# Stepwise Redesign of a Nanobody against a Bacillota ADP-ribose Pyrophosphatase

The target was ADP-ribose pyrophosphatase from Bacillota.

Target sequence: MDREQLSLCFLKKGNTFLLINRNFPPFMGQWNAVGGHKLSSETIEECAIREIYEETNISVQKVELIATFTWNYDDGLGFIFISDLDEKIQTSEFPKQTKEGILDFKSIEWIEHPKNTGIIDDIKLFLIDIYQKKIKNVHYHLTYDRNRLIKAEIKDGLCIK

Starting nanobody, numbered sequentially along the chain: QVQLAESGGGLVQPGGSLRLSCSASGGLYGFTRMGWYRQAPGKQRELVASIRLFLFAGTNYADSVKGRFTISRDNVEKRVYLEMNNLKPEDTAVYYCNAKRGSTHYWGQGTQVTVSS

The two are predicted to dock like this:
Amino acid sequence: MDREQLSLCFLKKGNTFLLINRNFPPFMGQWNAVGGHKLSSETIEECAIREIYEETNISVQKVELIATFTWNYDDGLGFIFISDLDEKIQTSEFPKQTKEGILDFKSIEWIEHPKNTGIIDDIKLFLIDIYQKKIKNVHYHLTYDRNRLIKAEIKDGLCIK
Amino acid sequence: QVQLAESGGGLVQPGGSLRLSCSASGGLYGFTRMGWYRQAPGKQRELVASIRLFLFAGTNYADSVKGRFTISRDNVEKRVYLEMNNLKPEDTAVYYCNAKRGSTHYWGQGTQVTVSS
């Protein structure tokens, strides 16, 4: 039984992350990570690199797997990657409008702000955990009510199958 | 209780267009995928098109309908649509809305599409 897999990719430059505000549901109009579903002909790492290029026009050589996640609506498996962006990438060229939405670098201060309602709850949680708390090699189980994250359970160890 | 309702079927000439609509009681929340299947007399039910509803967008189409059919969803989380263009007699079938929650599939009662000269 092939479990659906998806990549969620955090592109880091200093204390900022490249996020996307997509023009389409789900989570339309909120700031989200780059990512998408794995094709049958690729590894999940290849999926992450492909989705980064497709959505941002940025080529990265490698990505680091930080965490995995599951959610209450499906039996799929998510993979959270991080990649440090090349020095040549200039944040002054953003925000950029693309066919998929608006790309922009968002600082960790903006991301973690308690009044910030523009970023998706799980993206905020992940970035605070990864950047501020240096959490890695964990698995999240996410419980949603509609599109709102109401619970996140964290366990040590990656879930890769 | 989950109830799916289809509309938009009918009789159309070859080359014509129809738009199917499927609504879910209580809206689209909780479903990860919705789509359309069809069944012609004496044939097995086959996938026509599907759309991902949660986490990331994505569509999938049967080869026989690519470029002619478009699946979409509304912005108010209530309906999925199938725009059917350049219809052919072989598209004649009962079209069923399907919604997936986890491993469970829910089905509509079907709407007839007939393409004949």
């Amino acid at each position: 039984m092939d479990r659906e897999q998806l990549s969620l990719c955090f592109l880091k430059k200093g204390n900022t992350f490249l996020l996307i505000n997509r023009n389409f549901p789900p989570f339309m109009g909120q700031w989200n990570a780059v990512g998408g579903h794995k094709l049958s002909s690729e590894t999940i790492e290849e999926c992450a690199i492909r989705e980064i290029y497709e959505e941002t026009n940025i080529s990265v050589q490698k990505v680091e797997l930080i965490a995995t996640f599951t959610w209450n609506y499906d039996d799929g498996l998510g993979f959270i990657f991080i990649s440090d962006l090349d020095e040549k990438i200039q944040t002054s060229e953003f925000p950029k409008q693309t066919k998929e939405g608006i790309l922009d670098f968002k600082s960790i201060e903006w991301i973690e702000h308690p009044k910030n309602t523009g970023i998706i709850d799980d993206i905020k949680l992940f970035l605070i955990d990864i950047y501020q708390k240096k959490i890695k090699n964990v698995h999240y189980h996410l419980t949603y009510d509609r599109n709102r994250l109401i619970k996140a359970e964290i366990k040590d160890g990656l879930c890769i199958k | 209780q989950v109830q799916l309702a289809e509309s938009g079927g009918g009789l159309v000439q070859p080359g014509g267009s129809l738009r199917l609509s499927c609504s879910a009681s209580g809206g689209l929340y909780g479903f990860t995928r919705m789509g359309w299947y069809r069944q012609a007399p004496g044939k097995q039910r086959e996938l026509v098109a599907s759309i991902r509803l949660f986490l990331f967008a994505g569509t999938n189409y049967a080869d026989s309908v690519k470029g002619r059919f478009t699946i979409s969803r509304d912005n108010v989380e209530k309906r999925v649509y199938l725009e059917m263009n350049n219809l052919k007699p072989e598209d004649t079938a009962v079209y069923y809305c399907n919604a997936k929650r986890g491993s469970t599939h829910y089905w509509g009662q079907g709407t007839q599409v007939t393409v004949s000269s």

The structures and outcomes described here were all computed; none was measured in an assay.

## 1. G58K

The first edit, G58K, lay in CDR2 of the binder. G58 had no steady contact with the target, and the edit put a long, positively charged side chain in its place. The design came out ahead of the starting nanobody in the prediction and became the best design so far. K58 now lay against the target's H37. Nearby, the binder's R52 lost its hydrogen bond to H37, while F54 gave up F27 and Y73 on the target and gained L6. In CDR1, Y29 reached the target's N147. A plausible reason is that lysine offered contact surface where glycine had no side chain to offer, and that this outweighed the losses.

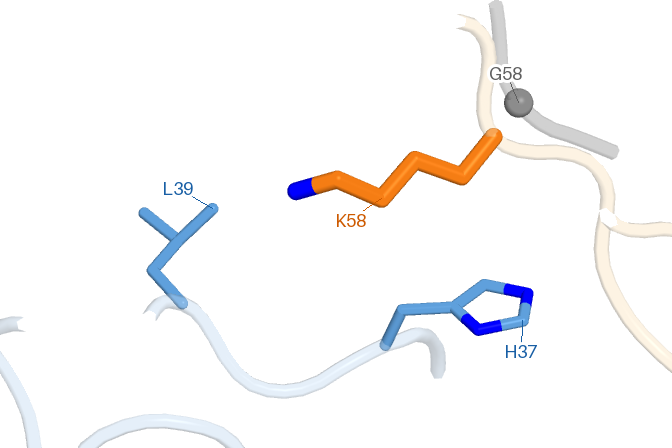
Close-up of G58K, with the old side chain in gray, the new one in orange, and the target's H37 and L39 in blue. Only one of the repeated predictions is pictured each time, with dashes for its possible hydrogen bonds; the text follows the consensus of the predictions, so the two can differ.

## 2. F56N

F56, also in CDR2, packed against L8, R22, V34, G35 and G36 of the target, and its backbone hydrogen-bonded to H37. The edit F56N replaced this large aromatic ring with a small polar side chain. The design came out far behind the best design so far, which was kept. The prediction no longer settled on a trustworthy placement of the binder, so there were no new contacts to interpret. The likely reason is that asparagine was too small and too polar to replace the ring's contacts with residues such as L8 and V34.

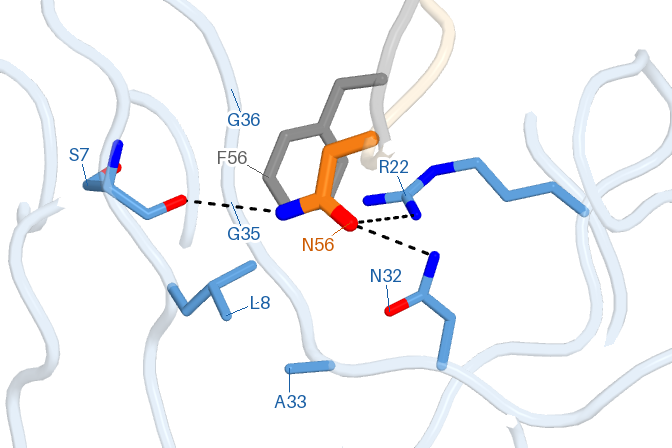
Close-up of F56N, with the target's S7, L8, R22, N32, A33, G35 and G36.

## 3. T32A + G102M

Two edits were made together. In CDR1, T32 hydrogen-bonded to the target's D74, and T32A removed the group that made this bond. In CDR3, G102 paired backbone to backbone with the target's Y73, and G102M added a long, nonpolar side chain there. The pair came out ahead in the prediction and was carried forward. A32 still packed against D74. M102 kept the backbone pairing and also covered Y73, D74 and D75, while the binder's R52 formed a salt bridge with D74. The methionine's added contact may explain the gain, but the design did not separate the two edits.

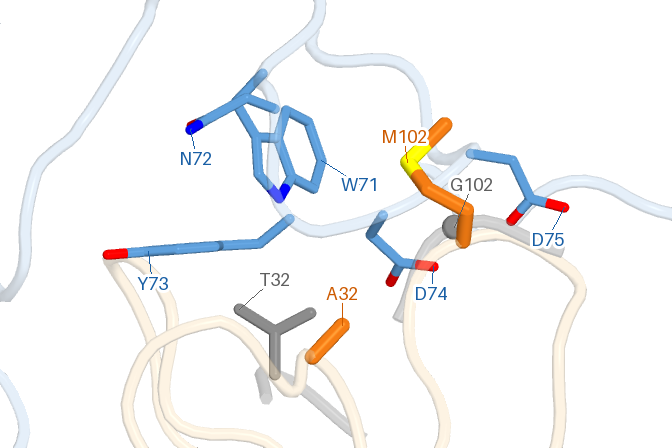
Close-up of G102M and T32A, with the target's W71, N72, Y73, D74 and D75.

## 4. G30A + M102G

This design returned position 102 to glycine and added G30A in CDR1. G30 had only a marginal contact with the target's Y73, whereas M102 held Y73 through its backbone and packed against Y73, D74 and D75. The design came out behind, and the best design so far was kept. G102 retained only a slight contact with Y73, without the backbone hydrogen bond, and A30 grazed N147. The binder's F54 gained F69. Losing the methionine's contacts is the simplest explanation, though G30A may have contributed.

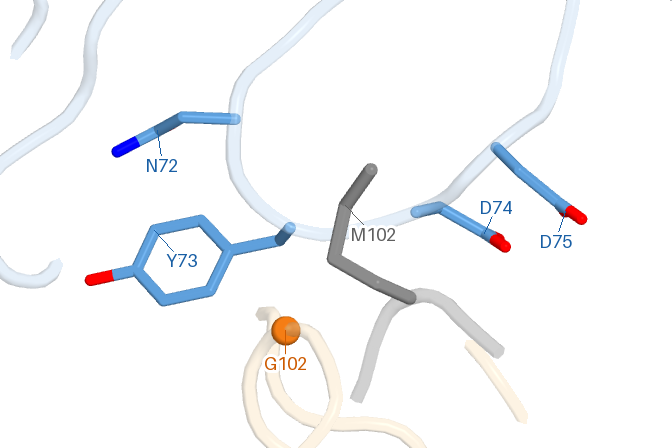
Close-up of M102G, with the target's N72, Y73, D74 and D75.

## 5. Y29R

Y29 in CDR1 packed against R146 and N147 of the target. The edit Y29R exchanged its aromatic ring for a positively charged side chain. On its own, it came out behind the best design so far and was not carried forward. R29 packed against the same two target residues, so the contacts do not explain the drop. Placing one arginine beside another, with like charges close together, may have carried a cost.

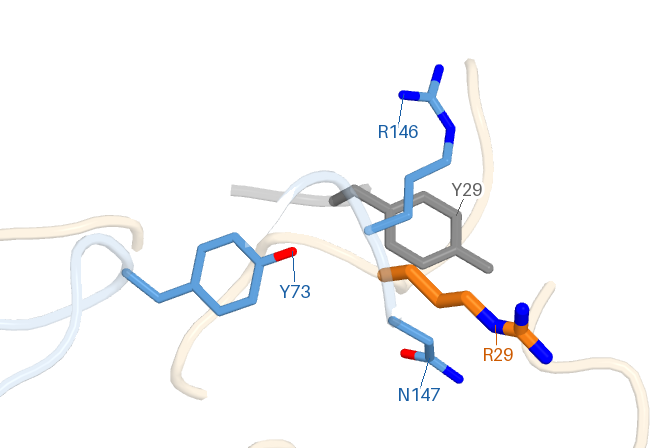
Close-up of Y29R, with the target's Y73, R146 and N147.

## 6. A57N

A57, in CDR2 between F56 and K58, packed against the target's F24. A57N introduced a larger, polar side chain. The design came out behind in the prediction, leaving the best design so far unchanged. The side chain of N57 hydrogen-bonded to the backbone of the target's P25, but the neighboring F56 lost its backbone hydrogen bond to H37. One hydrogen bond was thus gained and another lost, and the new one may not have made up for the disturbance next door.

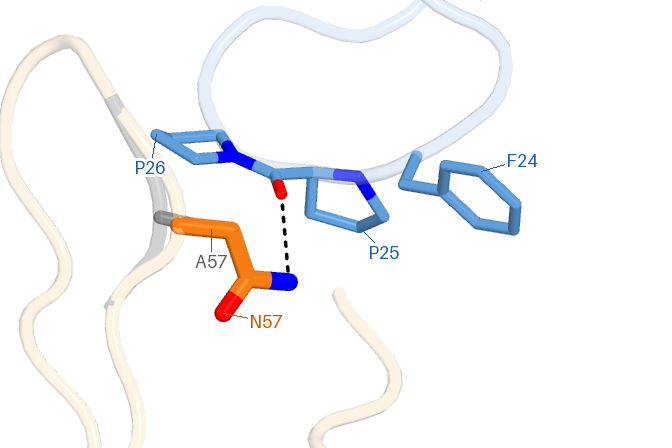
Close-up of A57N, with the target's F24, P25 and P26.

## 7. Y29R + M34A + R52V

Three edits were combined. Y29 again lay against the target's R146 and N147. M34, in CDR1, had no steady target contact. R52, in CDR2, formed salt bridges with E4 and D74 and packed against E4 and H37. Valine at 52 removed that positive charge. The design came out ahead and became the best design so far.

R29 kept the contacts of Y29, A34 touched nothing steadily, and V52 packed against H37 alone. The binder's R33 now formed a salt bridge with D74, which may have offset part of the charge lost at 52. F54 regained F27, and L55 exchanged F69 and a backbone hydrogen bond to N32 for contact with L6. F56 lost L8. Since Y29R alone had fallen behind in an earlier design, the gain probably depended on the other edits or on the combination; which one mattered remains unknown.

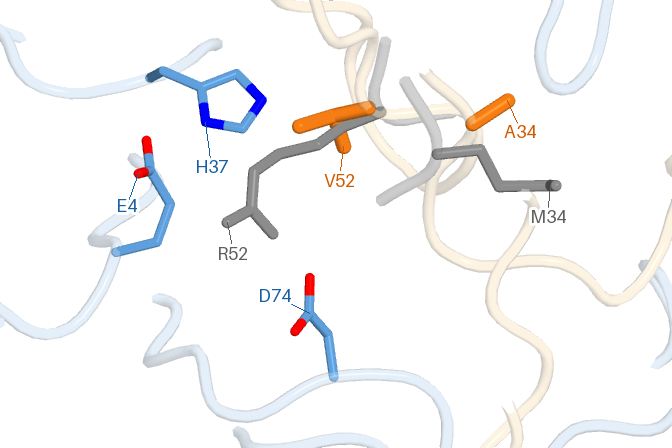
Close-up of R52V and M34A, with the target's E4, H37 and D74.

## 8. A57G + K58Y

Both edits lay in CDR2. A57 had marginal contacts with P25, P26 and H37 of the target, while K58 formed a salt bridge with E4 and packed against H37. A57G removed a small side chain, and K58Y replaced a charged one with an aromatic ring. The pair came out far behind, and the best design so far was retained. No reliable placement emerged, so the new contacts could not be read. Tyrosine cannot supply the positive charge that had faced E4, which may be part of the reason, but A57G could also have done harm.

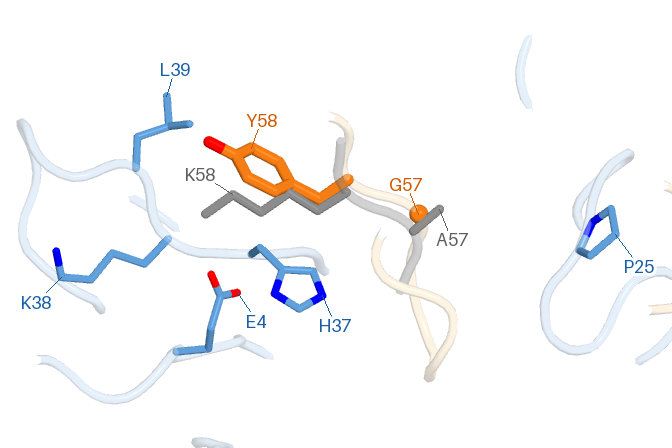
Close-up of K58Y and A57G, with the target's E4, P25, H37, K38 and L39.

## 9. V52L

V52 in CDR2 packed against the target's H37, and V52L made this nonpolar side chain slightly larger. The design came out behind in the prediction and was set aside. L52 touched both E4 and H37, yet its neighbors shifted. The binder's L55 lost L6 and W71 while gaining F27, F69 and a backbone hydrogen bond to N32, and F54 lost F27. The extra bulk may have disturbed this part of CDR2, although the contacts show a rearrangement rather than a simple loss.

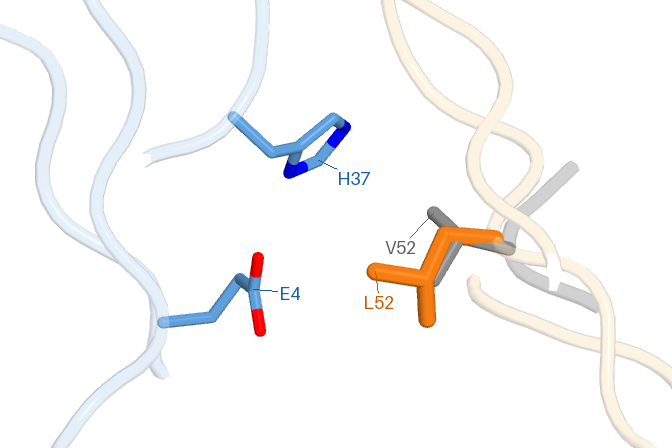
Close-up of V52L, with the target's E4 and H37.

## 10. G30M + A32K

Two CDR1 positions received longer side chains. G30 only grazed Y73 and R146 of the target, and A32 packed against Y73 and D74. The design came out far behind, so the best design so far stood. M30 still made only a marginal contact with Y73. K32 packed against Y73 and hydrogen-bonded to N147, but no longer touched the acidic D74. The binder's F54 lost F27 and Y73, and L55 exchanged L6 for F69 and a backbone hydrogen bond to N32. Added bulk in CDR1 may have displaced F54; the design cannot show which edit was responsible.

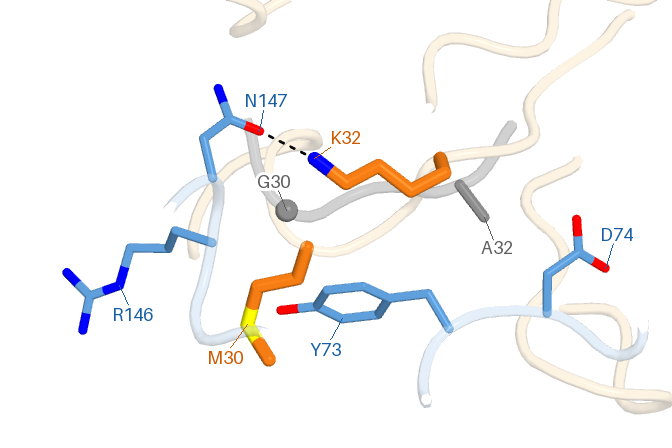
Close-up of A32K and G30M, with the target's Y73, D74, R146 and N147.

## 11. F54Y

F54, in CDR2, packed against F27, W71, Y73, Y144 and N147 of the target. F54Y kept the aromatic ring and added a hydroxyl group. The design came out far behind in the prediction, and the edit was dropped. Y54 hydrogen-bonded to D122 and gained L6, but lost Y73 and N147. Around it, the binder's L55 lost L6 and W71, and R29 lost R146. The likely reason is that a polar group suited this largely aromatic surrounding poorly, and that the new hydrogen bond did not compensate.

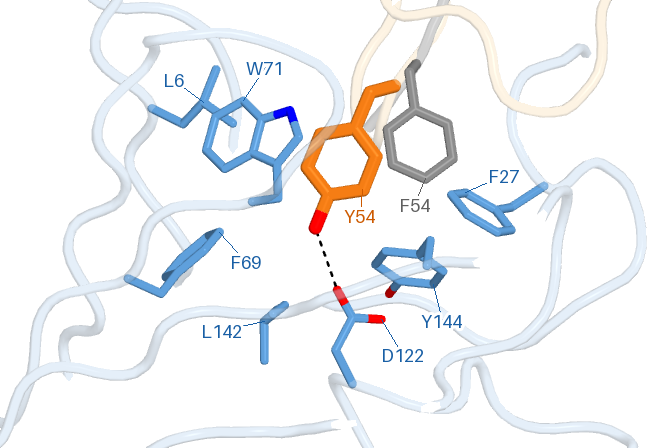
Close-up of F54Y, with the target's L6, F27, F69, W71, D122, L142 and Y144.

## 12. G30L + F54A

G30 in CDR1 made marginal contact with Y73 and R146 of the target, while F54 in CDR2 held F27, W71, Y73, Y144 and N147. G30L added a nonpolar side chain, and F54A cut the phenylalanine back to a methyl group. Together they came out far behind the best design so far, which remained in place. The model gave no dependable binding arrangement. Alanine is too small to replace the contacts of a phenylalanine, a probable cause, although the share due to G30L is unknown.

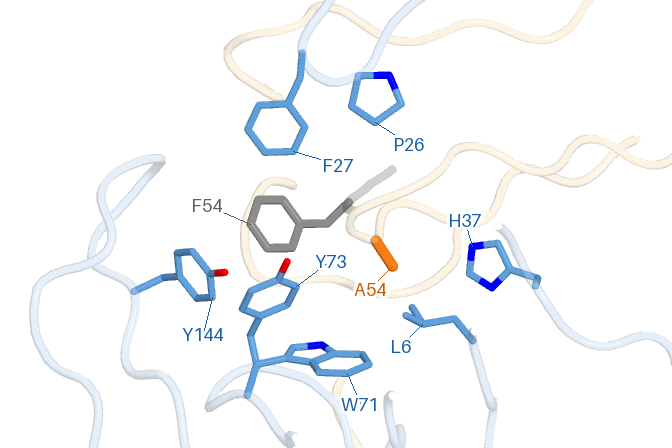
Close-up of F54A, with the target's L6, P26, F27, H37, W71, Y73 and Y144.

## 13. R33K + L55F

In CDR1, R33 formed a salt bridge with the target's D74, and R33K kept the positive charge on a different side chain. In CDR2, L55 packed against L6 and W71, and L55F replaced it with a larger aromatic residue. The pair came out ahead in the prediction and became the best design so far. K33 made no steady contact, so the salt bridge was gone. F55 kept L6 and W71 and added F69 and Y144. The broader aromatic contact probably outweighed the lost salt bridge, but the edits were not tested apart.

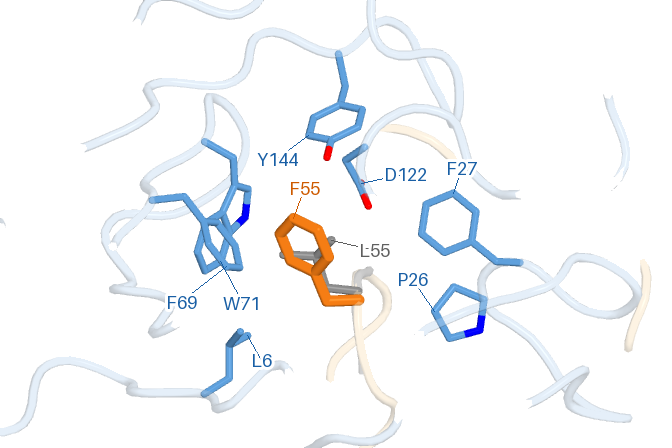
Close-up of L55F, with the target's L6, P26, F27, F69, W71, D122 and Y144.

## 14. F54L + F56M

Two CDR2 phenylalanines were exchanged for nonpolar, non-aromatic side chains. F54 packed against F27, W71, Y73, Y144 and N147 of the target; F56 packed against L6, R22, G35 and G36, with a backbone hydrogen bond to H37. The design came out far behind, and neither edit was kept. Again the binder had no confidently predicted position. Nonpolar character alone apparently did not replace the two rings, though the result cannot show whether one change or both did the damage.

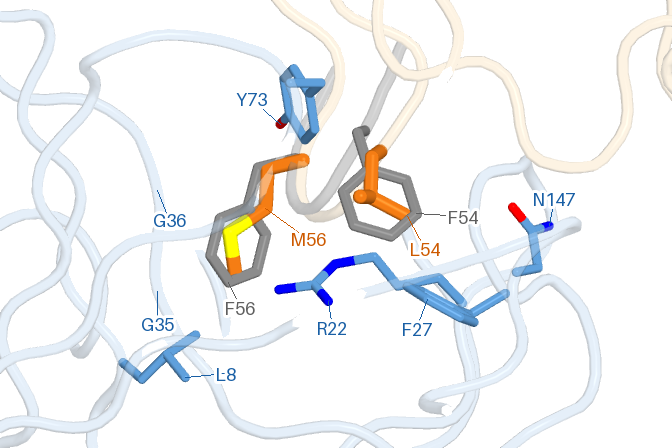
Close-up of F56M and F54L, with the target's L8, R22, F27, G35, G36, Y73 and N147.

## 15. A32M + K58L

A32 in CDR1 packed against Y73 and D74 of the target. K58 in CDR2 formed a salt bridge with E4 and packed against H37. A32M lengthened the first side chain, and K58L removed the charge from the second. The design came out far behind, leaving the best design so far unchanged. M32 gained W71, and L58 kept H37 but lost the salt bridge. The binder's K100 formed a new one with D74, while F54 lost W71, F56 lost L6 and M102 lost D74. Losing the charge opposite E4 is a likely factor, but A32M may also have disturbed the interface.

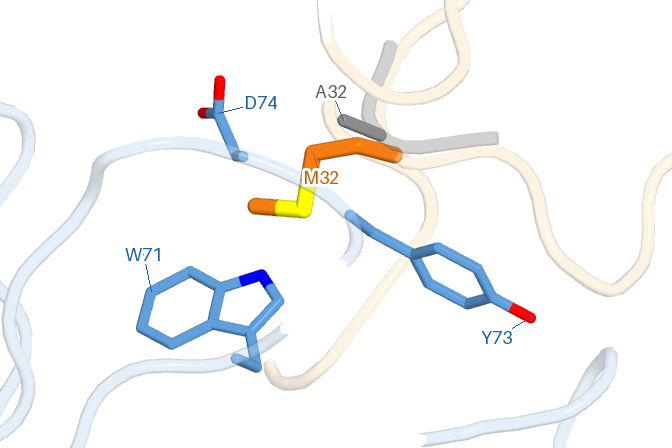
Close-up of A32M, with the target's W71, Y73 and D74.

## The final design

The overall best was the design from section 13, which came out far ahead of the starting nanobody in the prediction. It carried Y29R, T32A, R33K, M34A, R52V, L55F, G58K and G102M.

Final sequence: QVQLAESGGGLVQPGGSLRLSCSASGGLRGFAKAGWYRQAPGKQRELVASIVLFFFAKTNYADSVKGRFTISRDNVEKRVYLEMNNLKPEDTAVYYCNAKRMSTHYWGQGTQVTVSS

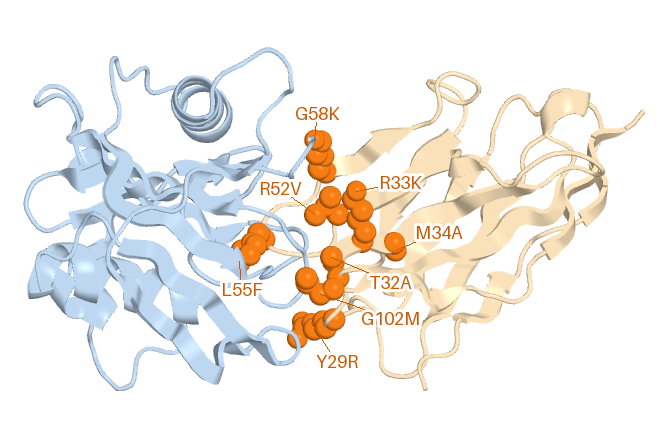
The whole final complex, with the target in pale blue, the binder in pale orange, and the side chains that differ from the start as orange spheres.

## What this target wants from a binder

The predictions favored a CDR2 rich in aromatic residues. Position 54 called for phenylalanine, set among F27, W71, Y73 and Y144 of the target: tyrosine alone fell far behind, as did alanine and leucine in paired edits. Position 56 also favored phenylalanine, since asparagine alone failed badly and methionine did so alongside F54L. Phenylalanine at 55 looked promising, but its gain came together with R33K.

Lysine suited position 58, where it could pack against H37 and pair with the acidic E4. It helped on its own, and tyrosine and leucine there appeared only in pairs that fell far behind. In CDR3, methionine at 102 was favored for covering Y73, D74 and D75, though both comparisons involved a second edit.

Small residues appeared safest at 32 and 57, and valine was preferred to leucine at 52. Larger side chains at 30 never appeared in a favored design, but always came with another edit. Arginine at 29 remained unresolved, falling behind alone yet belonging to a favored combination. Above all, the predictions advise against shrinking the rings at 54 and 56 or adding polar groups to them, and against giving up the positive charge at 58.